# Redesigning a nanobody against a VPS34 kinase domain

The nanobody covered a helical surface of mixed nonpolar and charged side chains on the PI3K/PI4K catalytic domain of the probable phosphatidylinositol 3-kinase VPS34 homolog from Encephalitozoon cuniculi.

Target sequence: IFPEIEIFPSSTFPILVPLRTDRGVSRIIYKKGDDLTRDLFVLETIRYMSRLMGVDLVTYKVIPLSRKEGIVEVVDGIDFTRIRSRKDLEMYIEEDRDPRHQESFEKRKVFVSTLCGYSVACYVMGIGDRNPGNMMVTRDGKFFHIDFSHVFGRDPKPISSRITIARPIRDYLVNDELIYQDFLARSGEAFLQIRRSCRKIFVLWCILAQNRIFQFDLNEIIPFAQARLRMEMSEQRALELFEKEIRGAVGSLK

Starting nanobody: EVQLVESGGGLVQPGGSLRLSCAASGFTFFSSVFSWVRQAPGKGLEWIGRILFSGNTLYNPSLKSLVTISRDNSKNTLYLQMNSLRAEDTATYYCAKENLERFYWDPLAALDYWGQGTTVTVSS

Co-folded model of the target and the binder:
């Protein structure tokens, strides 16, 4: 099934192809010039972290065809090249609705929850190269990241904060102290949930590493995650330091 | 069993200061979020403020200049410092624990365990 093909203007010229599946129509992007095996590894980890946190984090399917090309599932949503201000974000997640219906209230709740979960996941795995095109929101308010080519501290721009918060999100959070406080509290809880379950994550990585397509060294990535989780400290001290990282990210302009 | 016990209430003169304490037990204190709430005689509940596990606070704007909330994680104790007290600050003062498994944009609605309260009377 190949009804229409769109070619996006980029250095790789990704091709959008609709596919009919037993679950309906899914769209895919064929990408050339990218090694998607890192994305696959990270997405499997995020799926597991989503279960450990109890937060429904959006992930998508990735099929590496070679070290230089692959297929990526398209998730319906809007990226932050389109959401450029706090007002843009509010229009998307706080649609003017009858208060008795509470639809906009639910989207805000979902957005803050998924923002917390993804912030922790990105922090623990050192997911870098964050820009407005790599961050997205679904129609039902779920925040998520895409494009995981730079992970575990392998960022080409190593000066930036360990956590990146897009400017419209930062402005949204600081505009309402109750929302900001809720974001801090829930991010801290998610961090502790992952920290307490980190052994399960490392077991997953051991299982994934048996598949030779993944080029991650367990002797590198496990100590990286242990350092981010502050496993040498008490839970209380680790939590205090994590909140400092999150607060720093909200106070930092990018 | 979750327990929150307020203390330090009593009679104080107008313009005075008072520090209330809330001793907590039966749950992990350092990772918990707390609020102080008060109820004047014949009035509804008035949320005073909230404190996160790191000590970060948020206050009711009408009370922000009068109160300071703090916590001591080593003693499992929450504090409310009140200054420049007036007769209208006469109330029963409660500490309460927030339930983070729920999403509530109303700070009172998020509170699931309450202390029994301590009474503060401001009278000349």
């Amino acid at each position: 099934i190949f009804p229409e093909i769109e070619i996006f203007p980029s250095s790789t010229f990704p091709i959008l192809v609709p596919l009919r599946t037993d679950r309906g129509v899914s769209r895919i992007i064929y990408k050339k010039g990218d090694d998607l095996t890192r994305d696959l590894f990270v997405l499997e980890t995020i799926r597991y972290m989503s279960r450990l946190m109890g937060v429904d984090l959006v992930t998508y399917k990735v099929i590496p065809l070679s070290r230089k090309e692959g297929i990526v599932e398209v998730v319906d949503g809007i990226d932050f090249t389109r959401i450029r201000s706090r007002k843009d974000l509010e229009m998307y997640i706080e649609e003017d609705r009858d208060p008795r219906h509470q639809e906009s209230f639910e989207k805000r709740k979902v957005f803050v929850s998924t923002l917390c979960g993804y912030s922790v996941a990105c922090y623990v795995m050192g997911i870098g190269d964050r820009n407005p095109g790599n961050m997205m929101v679904t129609r039902d308010g779920k925040f998520f990241h895409i494009d995981f080519s730079h992970v575990f501290g392998r960022d080409p721009k190593p000066i930036s904060s360990r956590i990146t918060i897009a400017r419209p999100i930062r402005d949204y959070l600081v505009n309402d102290e109750l929302i900001y406080q809720d974001f801090l509290a829930r991010s801290g809880e998610a961090f502790l949930q992952i920290r307490r379950s980190c052994r399960k994550i490392f077991v997953l990585w051991c299982i994934l590493a048996q598949n030779r397509i993944f080029q991650f060294d367990l002797n590198e990535i496990i100590p990286f995650a242990q350092a981010r989780l502050r496993m040498e400290m008490s839970e209380q001290r680790a939590l205090e330091l994590f909140e400092k990282e999150i607060r720093g990210a909200v106070g930092s302009l990018k | 069993e979750v327990q929150l016990v307020e203390s330090g209430g009593g009679l104080v003169q107008p313009g005075g200061s008072l520090r209330l304490s809330c001793a907590a037990s039966g749950f992990t204190f350092f990772s918990s979020v707390f609020s102080w709430v008060r109820q004047a005689p014949g009035k509804g509940l008035e949320w005073i403020g909230r404190i996160l596990f790191s000590g970060n606070t948020l206050y009711n704007p009408s009370l922000k200049s009068l109160v300071t909330i703090s916590r001591d994680n080593s003693k499992n104790t929450l504090y409310l410092q009140m200054n420049s007290l007036r007769a209208e600050d006469t109330a029963t003062y409660y500490c309460a624990k927030e339930n983070l498994e729920r999403f509530y944009w109303d700070p009172l609605a998020a509170l699931d365990y309450w202390g029994q309260g301590t009474t503060v009377t401001v009278s000349s």

Nothing was measured experimentally; all structures and binding effects were computed predictions. Numbering runs sequentially along each chain, without an antibody scheme.

Initially, Phe30 in the binder's CDR1 loop lay against target Glu235, Gln236 and Leu239. CDR2 spanned the surface from target Glu177 to Glu243, while CDR3 reached target Phe105, Lys109 and Arg186. Each round made substitutions in the best nanobody so far, called the baseline.

## 1. Phe30 to Asn

Changing Phe30 to Asn made predicted affinity fall sharply. No reliable pose emerged, but a small amide probably could not replace the ring's packing against target Leu239 and its neighbors.

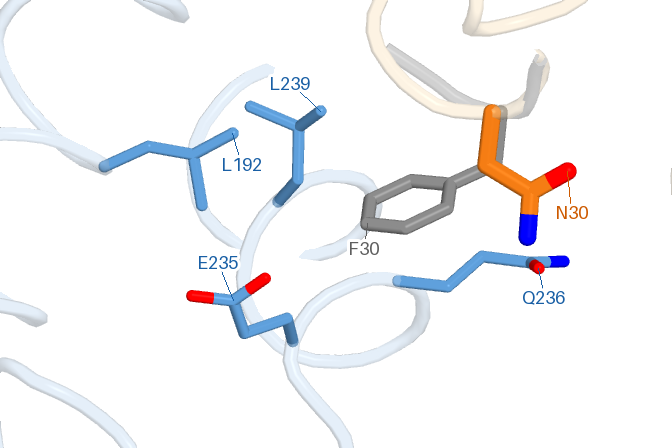
Phe30 to Asn, laid onto the earlier pose near target Leu192 and Leu239, with the old side chain gray, the new one orange and target residues blue. Only one of the repeated predictions is pictured each time, with dashes for its possible hydrogen bonds; the discussion ignores those that don't recur across predictions.

## 2. Ser54 to Lys

Ser54 to Lys, in CDR2, scored far below the baseline. Serine had hydrogen-bonded to target Glu243. Although lysine offered a complementary charge, the variant could not be placed with confidence, perhaps because the side chain was too long.

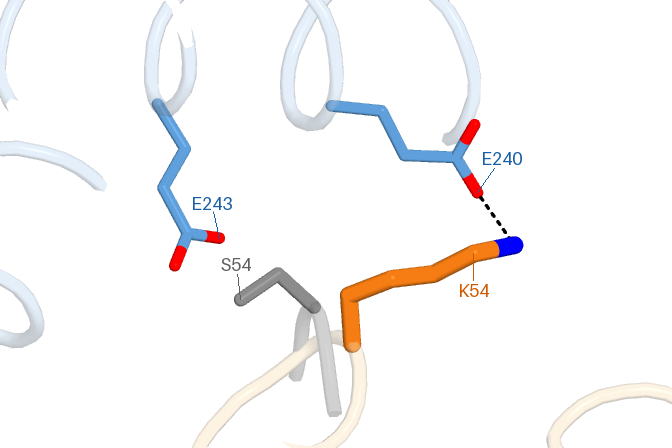
Ser54 to Lys beside target Glu240 and Glu243.

## 3. Tyr104 to Ser

Tyr104 to Ser, in CDR3, was predicted to boost binding and entered the baseline. Tyrosine had made no steady contact, and serine only grazed target Phe105 and Arg186, so the contacts did not explain the gain.

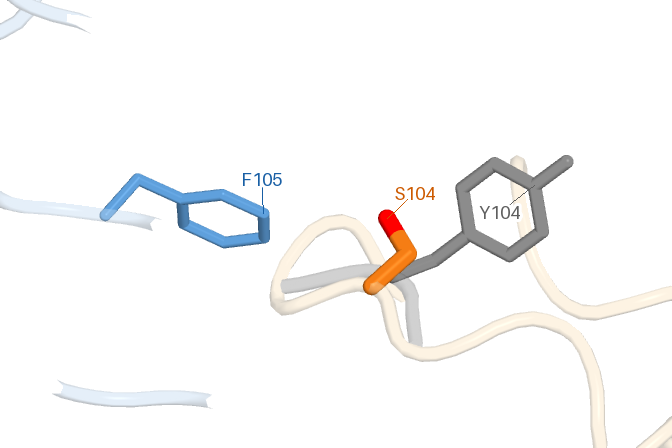
Tyr104 to Ser near target Phe105.

## 4. Leu52 to Asn, Trp105 to Ile

Pairing Leu52 to Asn with Trp105 to Ile was computed to be highly unfavorable. In CDR2, leucine had rested against target Gln181 and Leu184; in CDR3, tryptophan had covered target Phe105, Arg108 and Ile179. Lost packing was plausible at either site, but the new pose was uncertain.

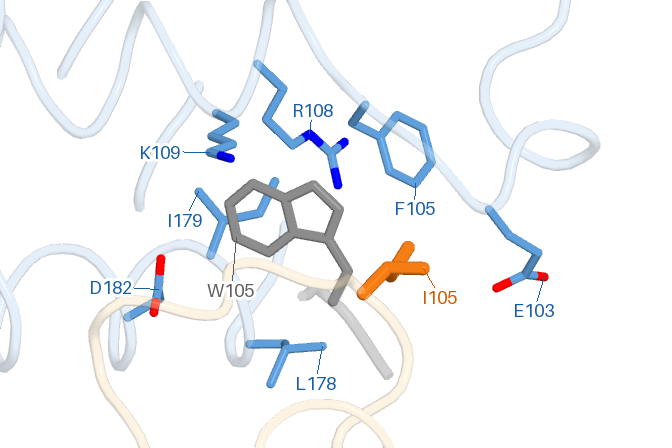
Trp105 to Ile near target Phe105, Arg108 and Ile179.

## 5. Phe53 to Gln

Phe53 to Gln, in CDR2, was expected to give a weaker binder. Glutamine still packed against target Ala185 and Leu239 and added a hydrogen bond to the Ala185 backbone, but lost contact with target Gly188. The bond apparently did not repay the loss of the ring.

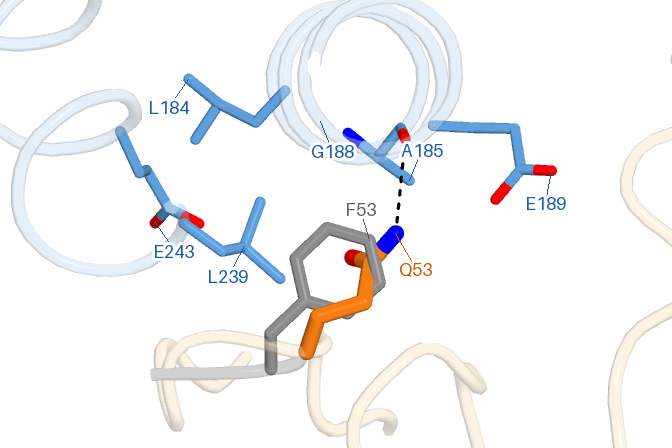
Phe53 to Gln among target Ala185, Gly188 and Leu239.

## 6. Phe53 to His

With Phe53 to His, predicted affinity fell steeply. No dependable pose remained. Histidine may have been too polar to replace phenylalanine against target Ala185 and Leu239, yet too rigid to bond as glutamine had.

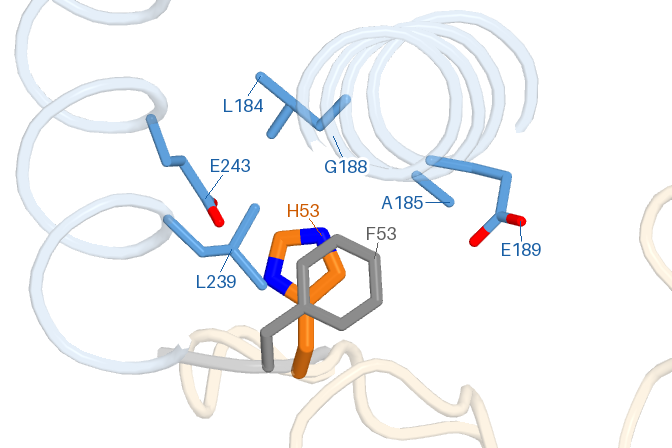
Phe53 to His near target Ala185 and Leu239.

## 7. Arg50 to His, Leu100 to Tyr, Trp105 to Val

Together, Arg50 to His, Leu100 to Tyr and Trp105 to Val were predicted to diminish binding greatly. In CDR2, Arg50 had touched target Gln181; in CDR3, Leu100 had fitted against target Ala185 and Glu189. Crowding by tyrosine or loss of the tryptophan's packing could have contributed, but no trustworthy structure was available.

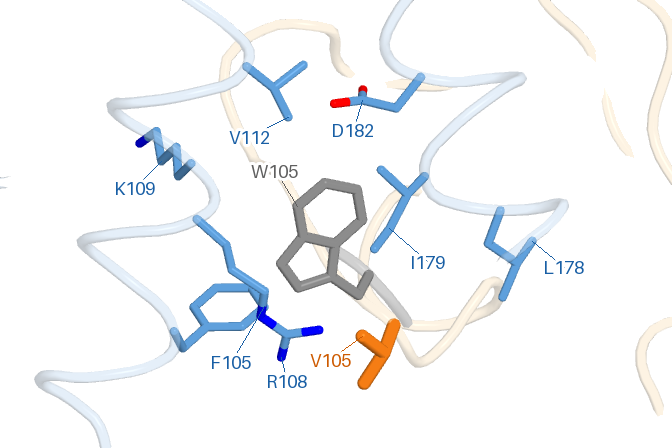
Trp105 to Val near target Phe105, Arg108 and Ile179.

## 8. Leu52 to Ser, Asn56 to Tyr, Leu100 to Lys

Leu52 to Ser, Asn56 to Tyr and Leu100 to Lys jointly scored far below the baseline. They removed two packing leucines and a CDR2 asparagine that had hydrogen-bonded to target Gln181. The pose was unresolved, though polar replacements plausibly suited target Leu184 and Ala185 poorly.

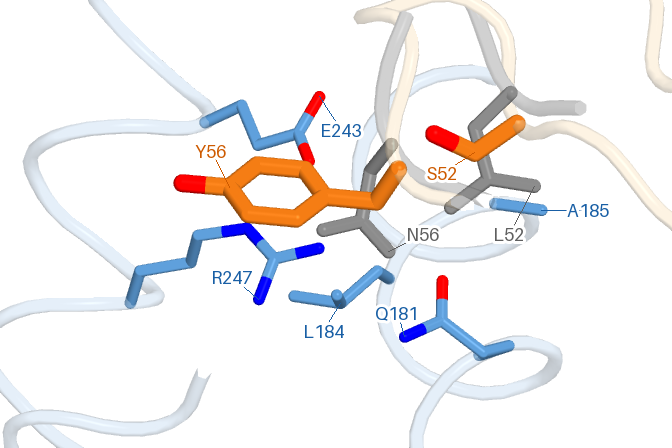
Asn56 to Tyr and Leu52 to Ser near target Gln181 and Leu184.

## 9. Leu58 to Asp, Phe103 to Arg

Leu58 to Asp with Phe103 to Arg was computed to be unfavorable. The CDR2 leucine had lain against target Glu177, Leu178 and Gln181, and the CDR3 phenylalanine against target Lys109, Val112, Asp182 and Arg186. The binder adopted a different pose, with aspartate salt-bridged to target Arg84 and arginine hydrogen-bonded to the backbone of target Gly133. Charged groups apparently could not sustain the original packing.

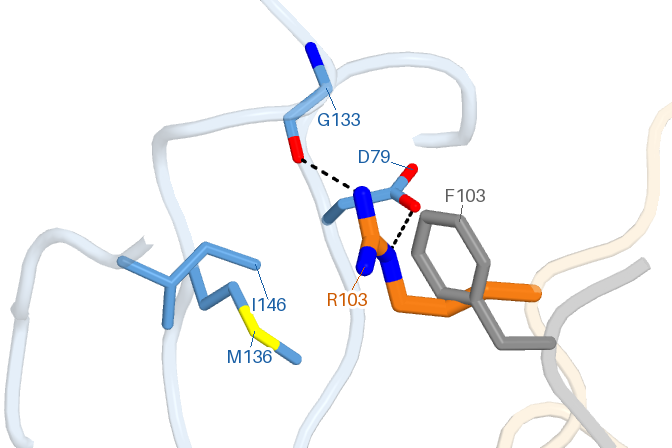
Phe103 to Arg near target Asp79 and Gly133, with the old binder laid onto the new pose.

## 10. Asn56 to Gly, Trp105 to Pro, Ala110 to Arg

With Asn56 to Gly, Trp105 to Pro and Ala110 to Arg, predicted affinity rose sharply, and all three were carried forward. Where alanine had lacked steady contact, Arg110 in CDR3 packed against target Leu178 and formed a salt bridge with target Asp182. Proline kept only the packing against target Phe105, and glycine gave up the hydrogen bond to target Gln181, which binder Arg50 now supplied.

Elsewhere, binder Phe53 reached target Glu243 and the backbone of binder Glu101 bonded to target Lys109, while binder Leu58 left target Gln181. The salt bridge was an attractive explanation, but no substitution was tested alone.

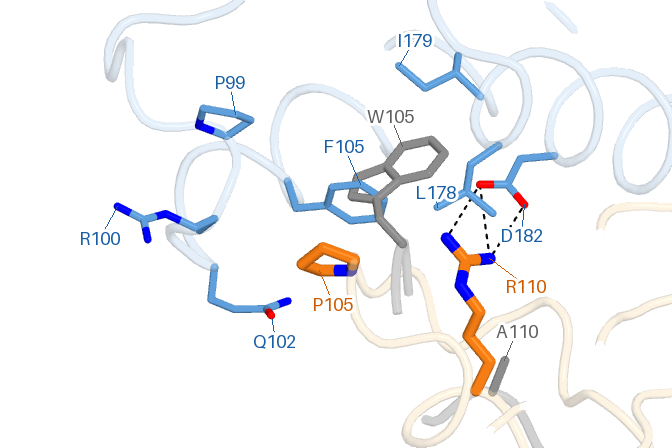
Trp105 to Pro and Ala110 to Arg near target Phe105, Leu178 and Asp182.

## 11. Phe30 to His, Phe53 to Met

Phe30 to His plus Phe53 to Met was expected to make a much weaker binder. Histidine hydrogen-bonded to target Arg196 and Glu235 but no longer packed against Gln236 and Leu239. Methionine retained contact with target Ala185 and Leu239, while binder Arg50 and Thr57 lost their hydrogen bonds to target Gln181. The new polar contacts seemingly could not offset these losses.

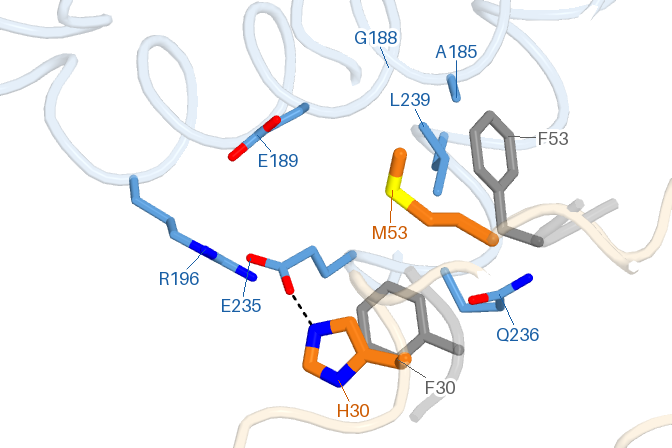
Phe53 to Met and Phe30 to His near target Ala185, Arg196 and Leu239.

## 12. Phe53 to Gln, Ser54 to Val

Phe53 to Gln with Ser54 to Val scored above the baseline and replaced it. Glutamine again bonded to the backbone of target Ala185, while valine traded serine's hydrogen bond for packing against target Leu239, Glu240 and Glu243. Since glutamine alone had been unfavorable, valine may have restored the missing nonpolar surface, although the baseline had also changed since round 5.

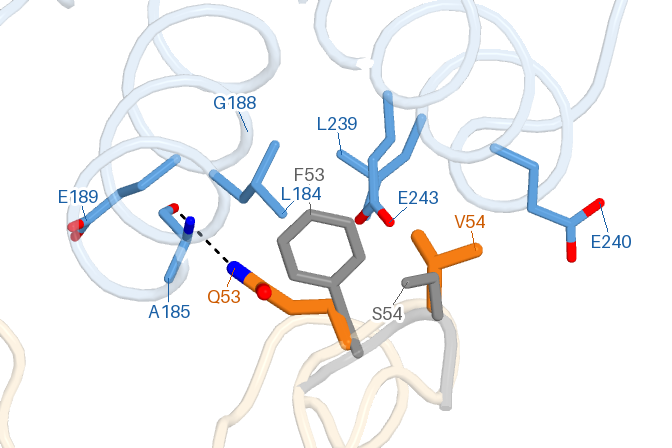
Phe53 to Gln and Ser54 to Val near target Ala185, Leu239 and Glu243.

## 13. Arg50 to Leu, Gln53 to Val, Arg110 to Val

Arg50 to Leu, Gln53 to Val and Arg110 to Val were together predicted to diminish binding severely. Both arginines had formed salt bridges with target Asp182, and glutamine had bonded to target Ala185. Nonpolar side chains could supply none of these interactions, which may explain why no convincing pose appeared.

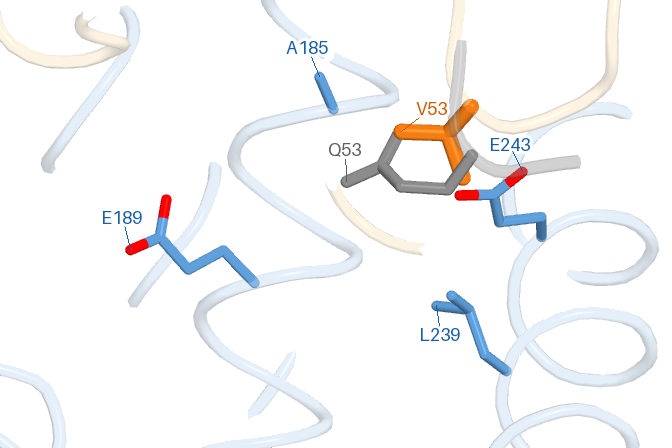
Gln53 to Val near target Ala185 and Leu239.

## 14. Leu52 to Ser, Gln53 to Pro, Arg110 to Tyr

Combining Leu52 to Ser, Gln53 to Pro and Arg110 to Tyr was computed to be strongly unfavorable. Serine and proline scarcely reached the target. Tyrosine packed against target Leu178 and Asp182 without a salt bridge, and binder Arg50 and Thr57 lost their polar links to the same helix, suggesting widespread loosening.

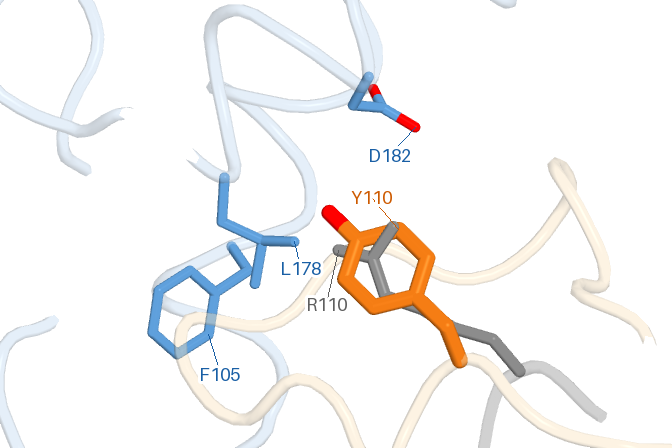
Arg110 to Tyr beside target Leu178 and Asp182.

## 15. Thr57 to Tyr, Phe103 to Met

After Thr57 to Tyr and Phe103 to Met, predicted affinity fell. Position 57, in CDR2, kept its backbone hydrogen bond to target Gln181. Methionine preserved the ring's contacts except with target Arg108, so reduced packing was a possible cause, though tyrosine could also have contributed.

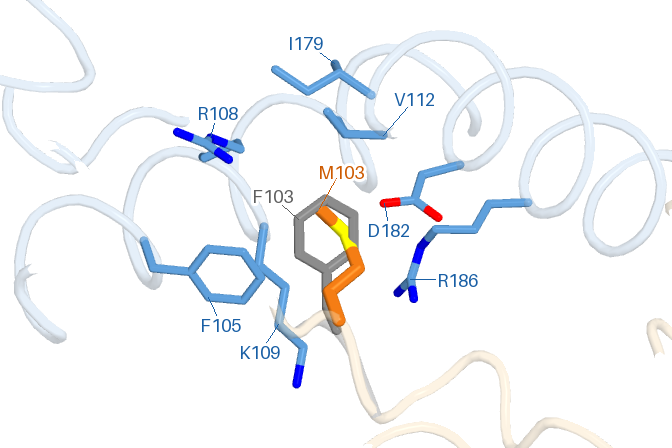
Phe103 to Met among target Arg108, Lys109 and Val112.

## 16. Arg50 to Gln, Leu52 to Phe, Phe103 to Leu

Arg50 to Gln, Leu52 to Phe and Phe103 to Leu scored far below the baseline. They removed a charge paired with target Asp182, added bulk beside target Leu184 and shrank the side chain against target Val112. With the pose in doubt, these effects could not be separated.

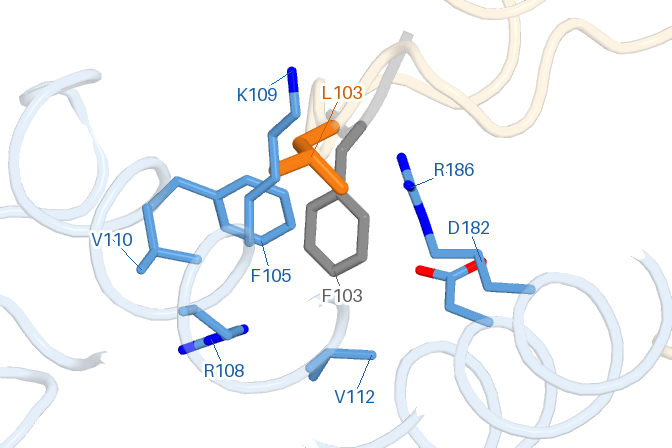
Phe103 to Leu, laid onto the earlier pose near target Lys109, Val112 and Arg186.

## What the target wants from a binder

The best design came from round 12 and was expected to be a much stronger binder than the start. It carried Phe53 to Gln, Ser54 to Val, Asn56 to Gly, Tyr104 to Ser, Trp105 to Pro and Ala110 to Arg, and its interface was modelled with confidence.

Final nanobody: EVQLVESGGGLVQPGGSLRLSCAASGFTFFSSVFSWVRQAPGKGLEWIGRILQVGGTLYNPSLKSLVTISRDNSKNTLYLQMNSLRAEDTATYYCAKENLERFSPDPLARLDYWGQGTTVTVSS

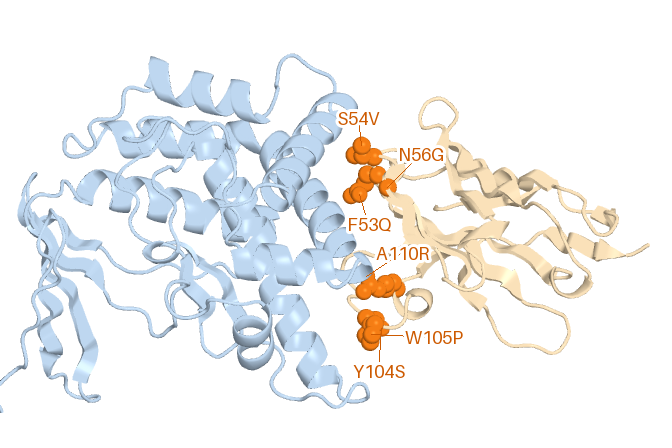
The final complex, with the target pale blue, the binder pale orange and side chains that differ from the start as orange spheres.

The predictions favored phenylalanines at binder positions 30 and 103, against target Leu239 and Val112 respectively, and leucines at 52, 58 and 100. They also favored binder arginines at 50 and 110 around target Asp182, with hydrogen bonds to target Gln181. Binder Gln53 was preferred in the company of a compact Val54, and small residues served at 56, 104 and 105. Many of these preferences rested on combined substitutions.

The predictions argued against polar replacements for the binder's Phe30, Phe103 and packing leucines, histidine at 53, lysine at 54, and combinations that removed either arginine.